# Mutations in a minibinder against a calcineurin-like phosphoesterase domain

The binder covered a largely hydrophobic surface formed by several β-strands of the target, together with neighbouring loops that carry polar and acidic residues. The target was a calcineurin-like phosphoesterase domain-containing protein from Pleosporaceae, and the sequence used may represent a single domain of it. All structures and binding effects described here were predicted by computation, and none was measured.

Target sequence: MPLFTPQFQIVSDLHLETPLTTPQYTSFRLNFQANNLILLGDIGLVVNCRLFDFLRRTLEQNRGCRVFYILGNHEPYQTTYEQAHGLLRDFEQDAKEAFGGRFKFLCRDRYVVDKNITILCDGLGLAKTYSGASWFLDSYTM

Starting binder, 65 residues: MPKLRFVSSRTKLVPYTSYRDGEERELEGPLVTERYRDEDGRTWVKLSLYKPDDPREPSTVLFRV

This is the structural model for those sequences.
């Protein structure tokens, strides 16, 4: 890992389904500058296939990086939590072949990033307002 | 979830990029870092970013180190 590349970039609350008349799934560009991206929920709706196109594009354009997805309150809109969960697990399974397993869906679960770092999803839904944000962590900030 | 014992807390202002309303803005917000210890002696770090442009709920991640 390069000394100047952040270990994590944390991105939440993008709401790519907004505005509903002209959603941002195709036009939004994330400047991904870390070894690991954590999508901390409320990224978009699972019923819209363009959410998964955004995820594929992110994985394709950032080869060597891992993407972690944590479900927010908004992803299941227009469907059920169980179906949203299933769609993200299906995408994770597809990513094993297509992207070398670089996509991980975390739901009340943990993932060992390396021997010193494990990511946990506590599973608690937050009362969310619309506010997309991106911020970075390096190893000594942790 | 394992049983965690609070150890310490630290707060500092950190930069973040806001995408609110489709506009990129460079802002600063307090990052609260809380350290906990589990029964096996491992340290857990909870990071909560409070965003002035959306102060209702922080963006929070939890790591075991």

Each variant carried one binder mutation and was compared with the running best, initially the starting design.

## L49→F

L49, in the binder's third strand, rested against target W135. Following L49→F, the binder was predicted to bind much more weakly, and the mutation was dropped. No reliable bound arrangement emerged. Phenylalanine is also hydrophobic, but its larger, rigid ring may not have fitted the space beside the tryptophan.

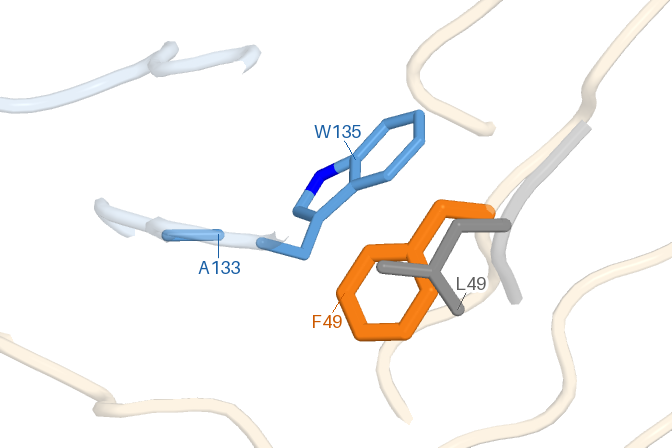
L49→F beside target A133 and W135, with the old side chain in gray, the new one in orange and target residues in blue. In every panel, a dashed line is a polar contact in that particular model; the text goes by what most predictions agree on, which may be fewer bonds.

## R20→A

R20, in a binder loop, only grazed target S131 and G132. Predicted affinity following R20→A decreased relative to the running best, so arginine was retained. Alanine made no consistent contact, the binder shifted on the target, and binder D54 lost its hydrogen bond to target T129. The arginine may have helped position the binder despite its limited direct contact.

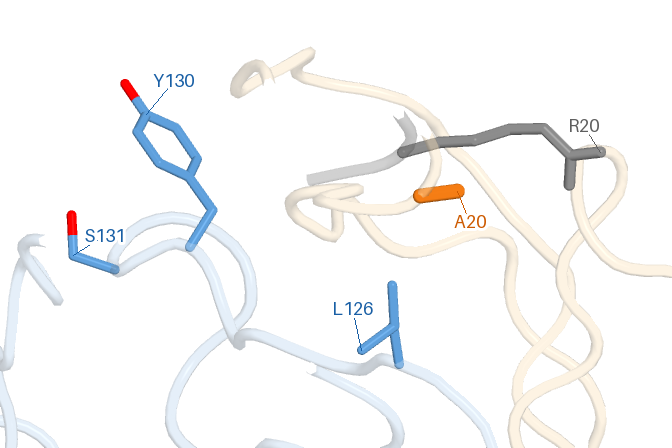
R20→A near target L126, Y130 and S131.

## D53→N

Binder loop residue D53 made marginal contact with target S131. No appreciable effect on affinity was expected from D53→N, and the running best stood. Asparagine was similarly peripheral, although binder D54 gained a hydrogen bond to target S131. The negative charge at position 53 appeared to matter little.

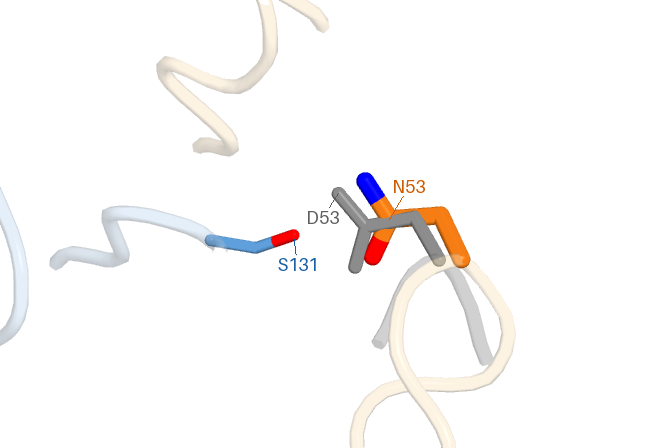
D53→N near target S131.

## Y16→S

Y16, in the binder's first strand, lay against target A133. Due to Y16→S, the modelled interaction was severely undermined, and the variant was discarded. The complex could not be modelled with confidence. Serine is probably too small to cover the alanine, and the loss of the ring may also have weakened the binder's own strand.

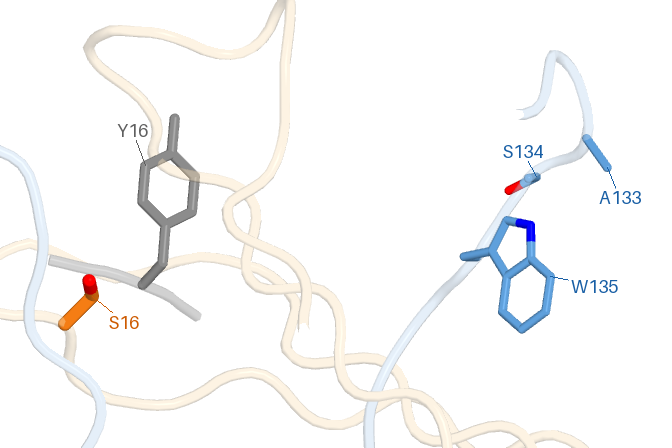
Y16→S with target A133, S134 and W135.

## F63→I

F63, in the binder's fourth strand, occupied a hydrophobic pocket lined by target F8, I38, I117, I119, L137 and M142. Following F63→I, the binder was predicted to bind more weakly, and phenylalanine stayed. Isoleucine maintained contact only with target M142. Hydrophobicity alone was apparently insufficient, since the shorter, branched side chain did not fill the pocket.

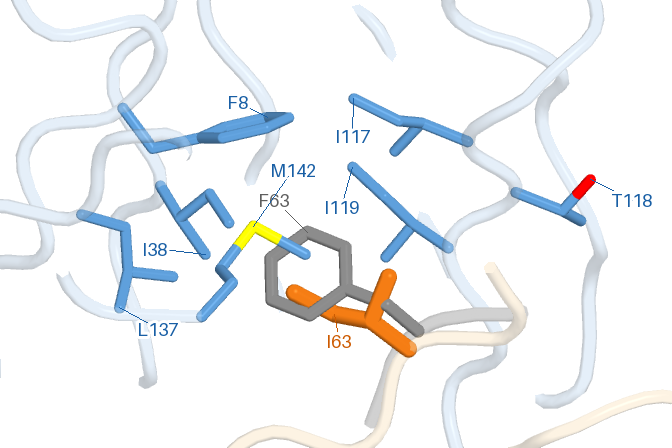
F63→I among target F8, I38, I117, I119, L137 and M142.

## R35→K

R35, in the binder's second strand, donated a hydrogen bond to the backbone of target M142. With the running best as reference, computed affinity fell following R35→K, which was not kept. Lysine preserved the charge but found no stable partner. The longer reach of arginine and its multiple hydrogen-bond donors probably suited this backbone site better.

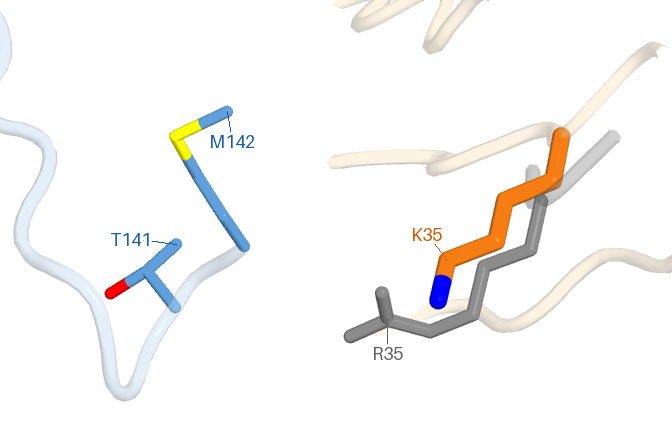
R35→K near target T141 and M142.

## S59→K

S59, in the binder loop preceding the fourth strand, formed a hydrogen bond with target S12. The predicted effect of S59→K on affinity was strongly beneficial, and this variant became the running best.

Lysine extended along target D13, L40 and G41 and formed salt bridges with target D13 and D42. Nearby, binder D54 lost its hydrogen bond to target T129 but came to rest against Y130. Binder R56 gained a hydrogen bond to the backbone of target T129, and binder E57 gained one involving backbone atoms with target Y130. The improvement most likely arose from placing a long, positive side chain at an acidic site that serine could not reach, perhaps helped by the adjusted loop contacts.

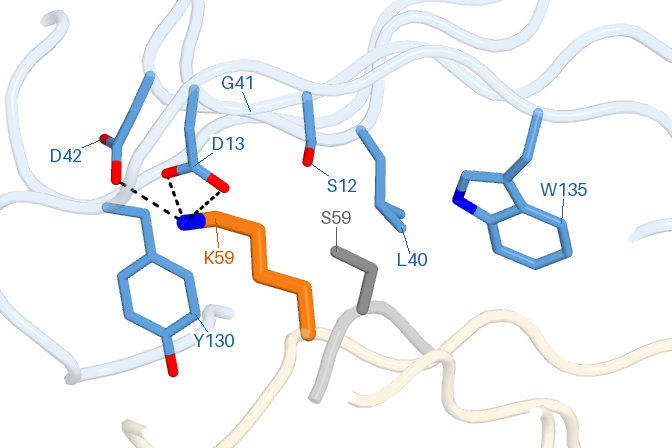
S59→K with target S12, D13, L40, G41 and D42.

## K51→I

Binder loop residue K51 lay against target A133. Due to K51→I, the computed interaction was greatly weakened, and the mutation was rejected. Isoleucine only brushed the alanine, and binder K59 lost its packing against target D13, L40 and G41. A β-branched residue may have altered the loop enough to disturb the acidic site further along.

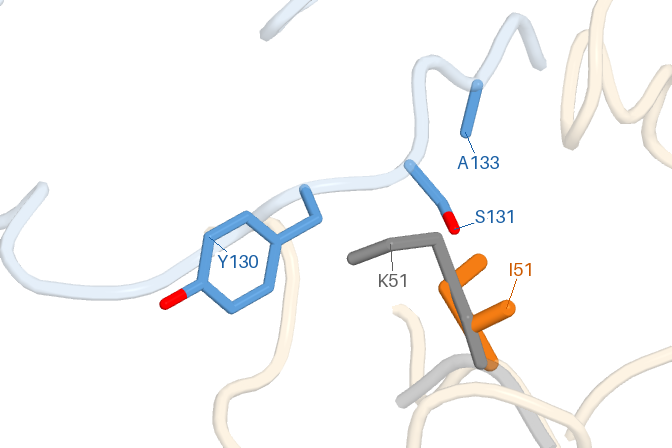
K51→I near target Y130, S131 and A133.

## Y19→R

Y19, in a binder loop, nestled among target L14, F28, G132, A133 and S134, with a main-chain hydrogen bond to G132. Following Y19→R, binding was predicted to be far weaker, so tyrosine was retained. The variant had no dependable placement on the target. A flexible, charged side chain was probably a poor substitute for a flat ring against the leucine and phenylalanine.

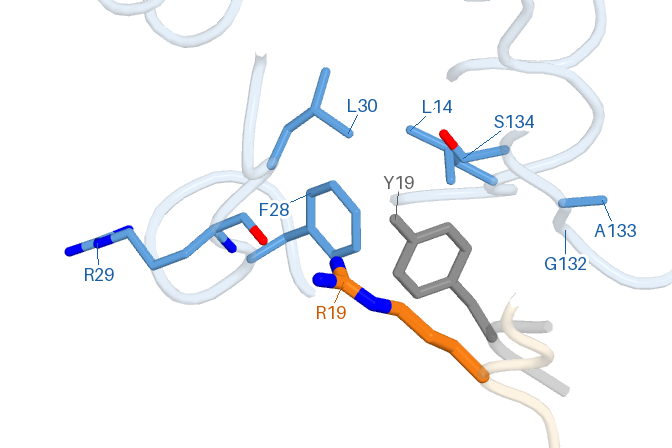
Y19→R overlaid on the earlier design's pose, with target L14, F28, G132, A133 and S134.

## L62→E

L62, in the binder's fourth strand, paired with the backbone of target L120 and also lay against that residue. Predicted affinity increased following L62→E, and the variant, which also carried S59→K, became the running best.

Glutamate preserved both interactions with target L120, and the contacts that changed lay elsewhere. Binder R35 gained a hydrogen bond to the backbone of target T141. Binder K51 left target A133 and formed hydrogen bonds with T129 and the backbone of S131. Meanwhile, binder D54 lost its packing against target Y130, and binder R56 lost its bond to the backbone of target T129. The local contacts did not explain the gain, which may have reflected a small adjustment across the interface.

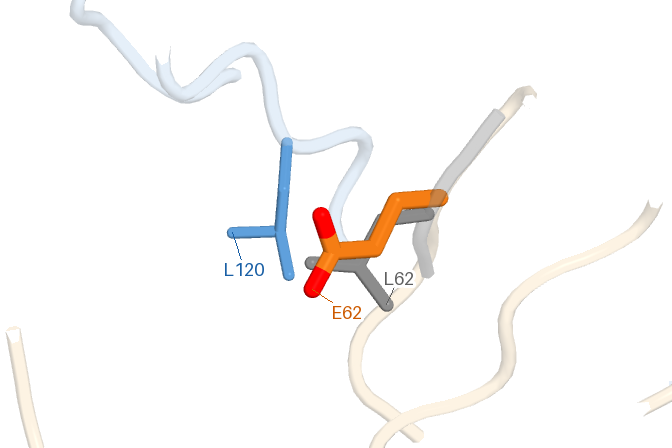
L62→E beside target L120.

## T17→R

T17, in the binder's first strand, formed a backbone-to-backbone hydrogen bond with target S134. The expected effect of T17→R on affinity was strongly detrimental, and it was not carried forward. No credible complex was obtained. Arginine can in principle make the same backbone bond, so its bulk, its charge or the loss of threonine's preference for strands may have been responsible.

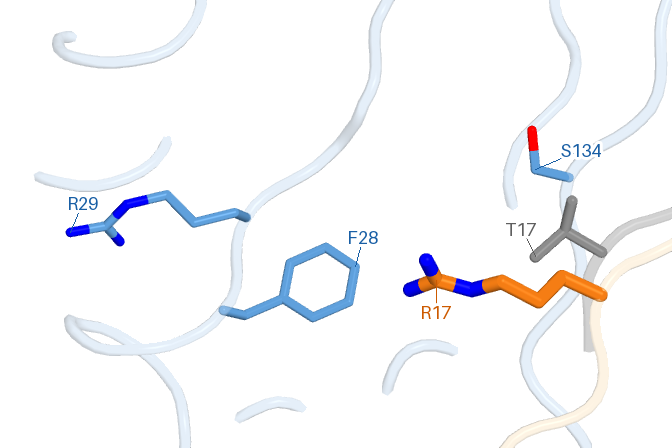
T17→R overlaid on the earlier design's pose, with target F28, R29 and S134.

## R64→M

R64, in the binder's fourth strand, paired with the backbone of target T118 and lay against L120, close to the like charge of target R110. Due to R64→M, the predicted interaction was undermined, and arginine remained.

Methionine kept the backbone bond and contacted target T118 and L120. Binder K51 returned to target A133, but hydrogen bonds were lost from binder R35 to the target T141 backbone and from binder K51 and D54 to target T129. Any relief of charge repulsion was apparently outweighed by these distant losses.

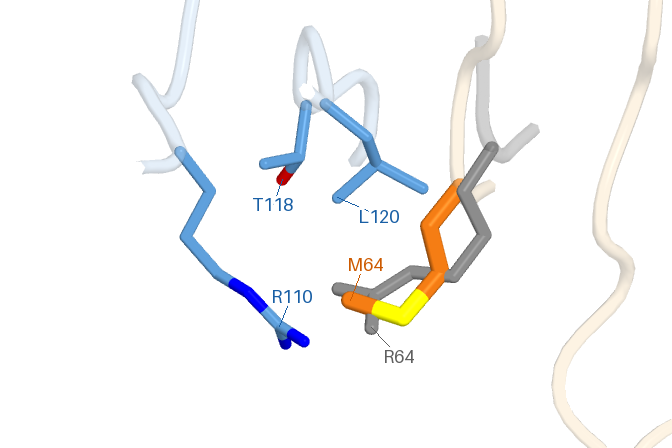
R64→M with target R110, T118 and L120.

## F63→D

Binder F63 still filled the pocket bounded by target F8, I38, I117, I119, L137 and M142. Following F63→D, the binder was expected to bind far more weakly, and the variant was set aside. Its position on the target could not be established. Aspartate would leave the pocket underfilled, as isoleucine did, while also burying a charge, which probably accounted for the larger loss.

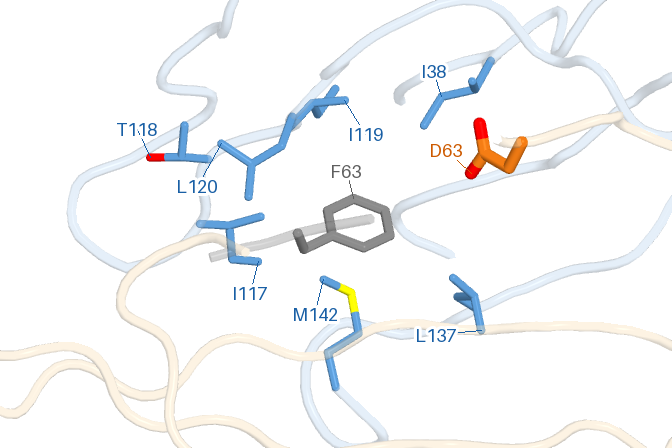
F63→D overlaid on the earlier design's pose, with target I38, I117, I119, L137 and M142.

## V61→I

In the running best, V61 of the binder's fourth strand sat against target I10, I38, L40 and W135. Computed affinity was approximately maintained following V61→I, and valine was kept. Isoleucine contacted target I38, L40 and W135 but not I10. Binder E57 gained a main-chain hydrogen bond with target T129, while binder R35 lost its bond to the target T141 backbone. The site seemed to tolerate an extra carbon without rewarding it.

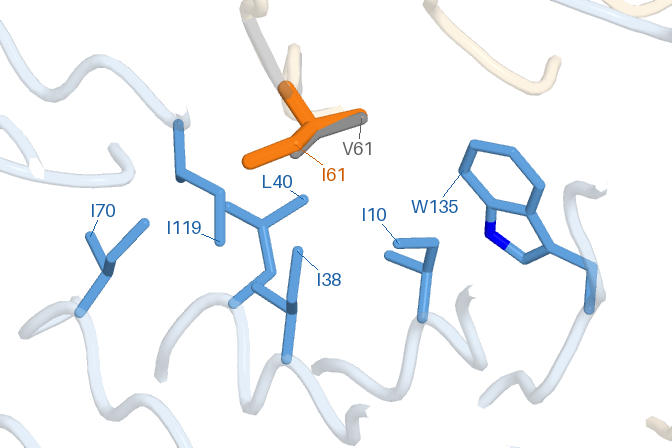
V61→I among target I10, I38, L40 and W135.

## R64→N

Binder R64 bonded to the backbone of target T118 and rested against L120, near target R110. The modelled effect of R64→N on affinity was strongly detrimental, and the running best was unchanged. The prediction gave no trustworthy binding mode. Asparagine is short and favours strands poorly, so it may have compromised both the backbone pairing and the cover over target L120, which the longer methionine had preserved.

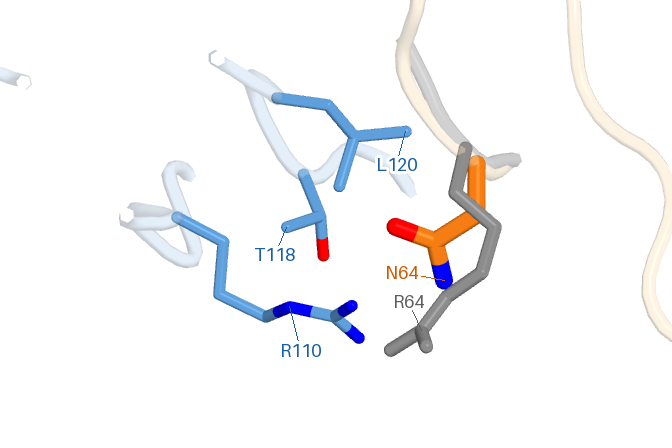
R64→N overlaid on the earlier design's pose, with target R110, T118 and L120.

## V61→T

Binder V61 contacted the nonpolar cluster of target I10, I38, L40 and W135. Due to V61→T, the predicted interaction was severely undermined, and the mutation was not adopted. No well-defined complex resulted. Threonine resembles valine in shape but replaces a methyl with a hydroxyl. Given the tolerance for isoleucine, burial of this polar group was the likely cause.

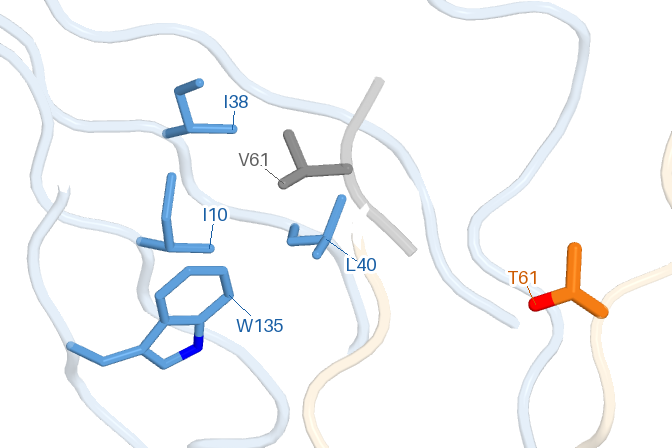
V61→T overlaid on the earlier design's pose, with target I10, I38, L40 and W135.

## Final design

The best design overall carried S59→K/L62→E. It was predicted to bind much more strongly than the starting design, with a confidently modelled interface.

Final binder: MPKLRFVSSRTKLVPYTSYRDGEERELEGPLVTERYRDEDGRTWVKLSLYKPDDPREPKTVEFRV

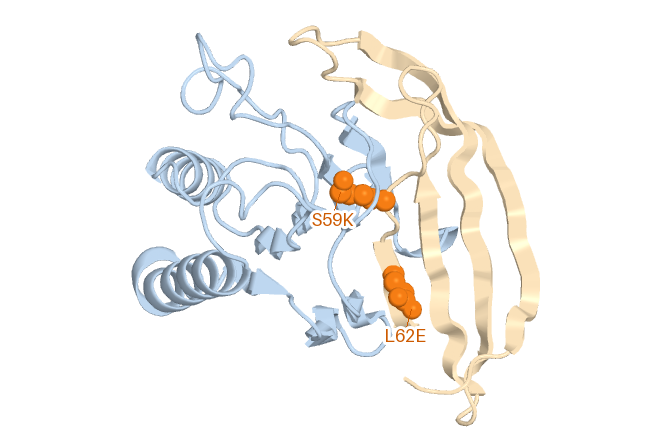
The final complex, with the target in pale blue, the binder in pale orange and the side chains changed by S59→K/L62→E as orange spheres.

## What the predictions favoured

The predictions favoured a closely fitted hydrophobic centre. Binder position 63 called for a large nonpolar ring in the pocket around target F8, I38 and I119, and position 61 for valine or isoleucine. Leucine suited binder position 49 against target W135, while tyrosines at binder positions 16 and 19 covered target A133 and the L14/F28 patch. Binder L31, W44 and L47 added hydrophobic contacts but were not varied.

Backbone pairing ran from binder T17 and Y19 to target S134 and G132, and from binder E62 and R64 to target L120 and T118. Threonine was preferred to arginine at binder position 17, and glutamate to leucine at 62.

At the polar margin, the largest predicted gain came from lysine at binder position 59, facing target D13 and D42. Binder R20, R35, K51 and R64 each outperformed the replacements tried, whereas position 53 accepted either aspartate or asparagine.

The predictions argued against polar or charged groups in the hydrophobic centre, smaller side chains at binder positions 16 and 63, and a bulky ring at 49. They also disfavoured replacing a long basic residue merely because its contacts looked sparse or a like charge lay nearby.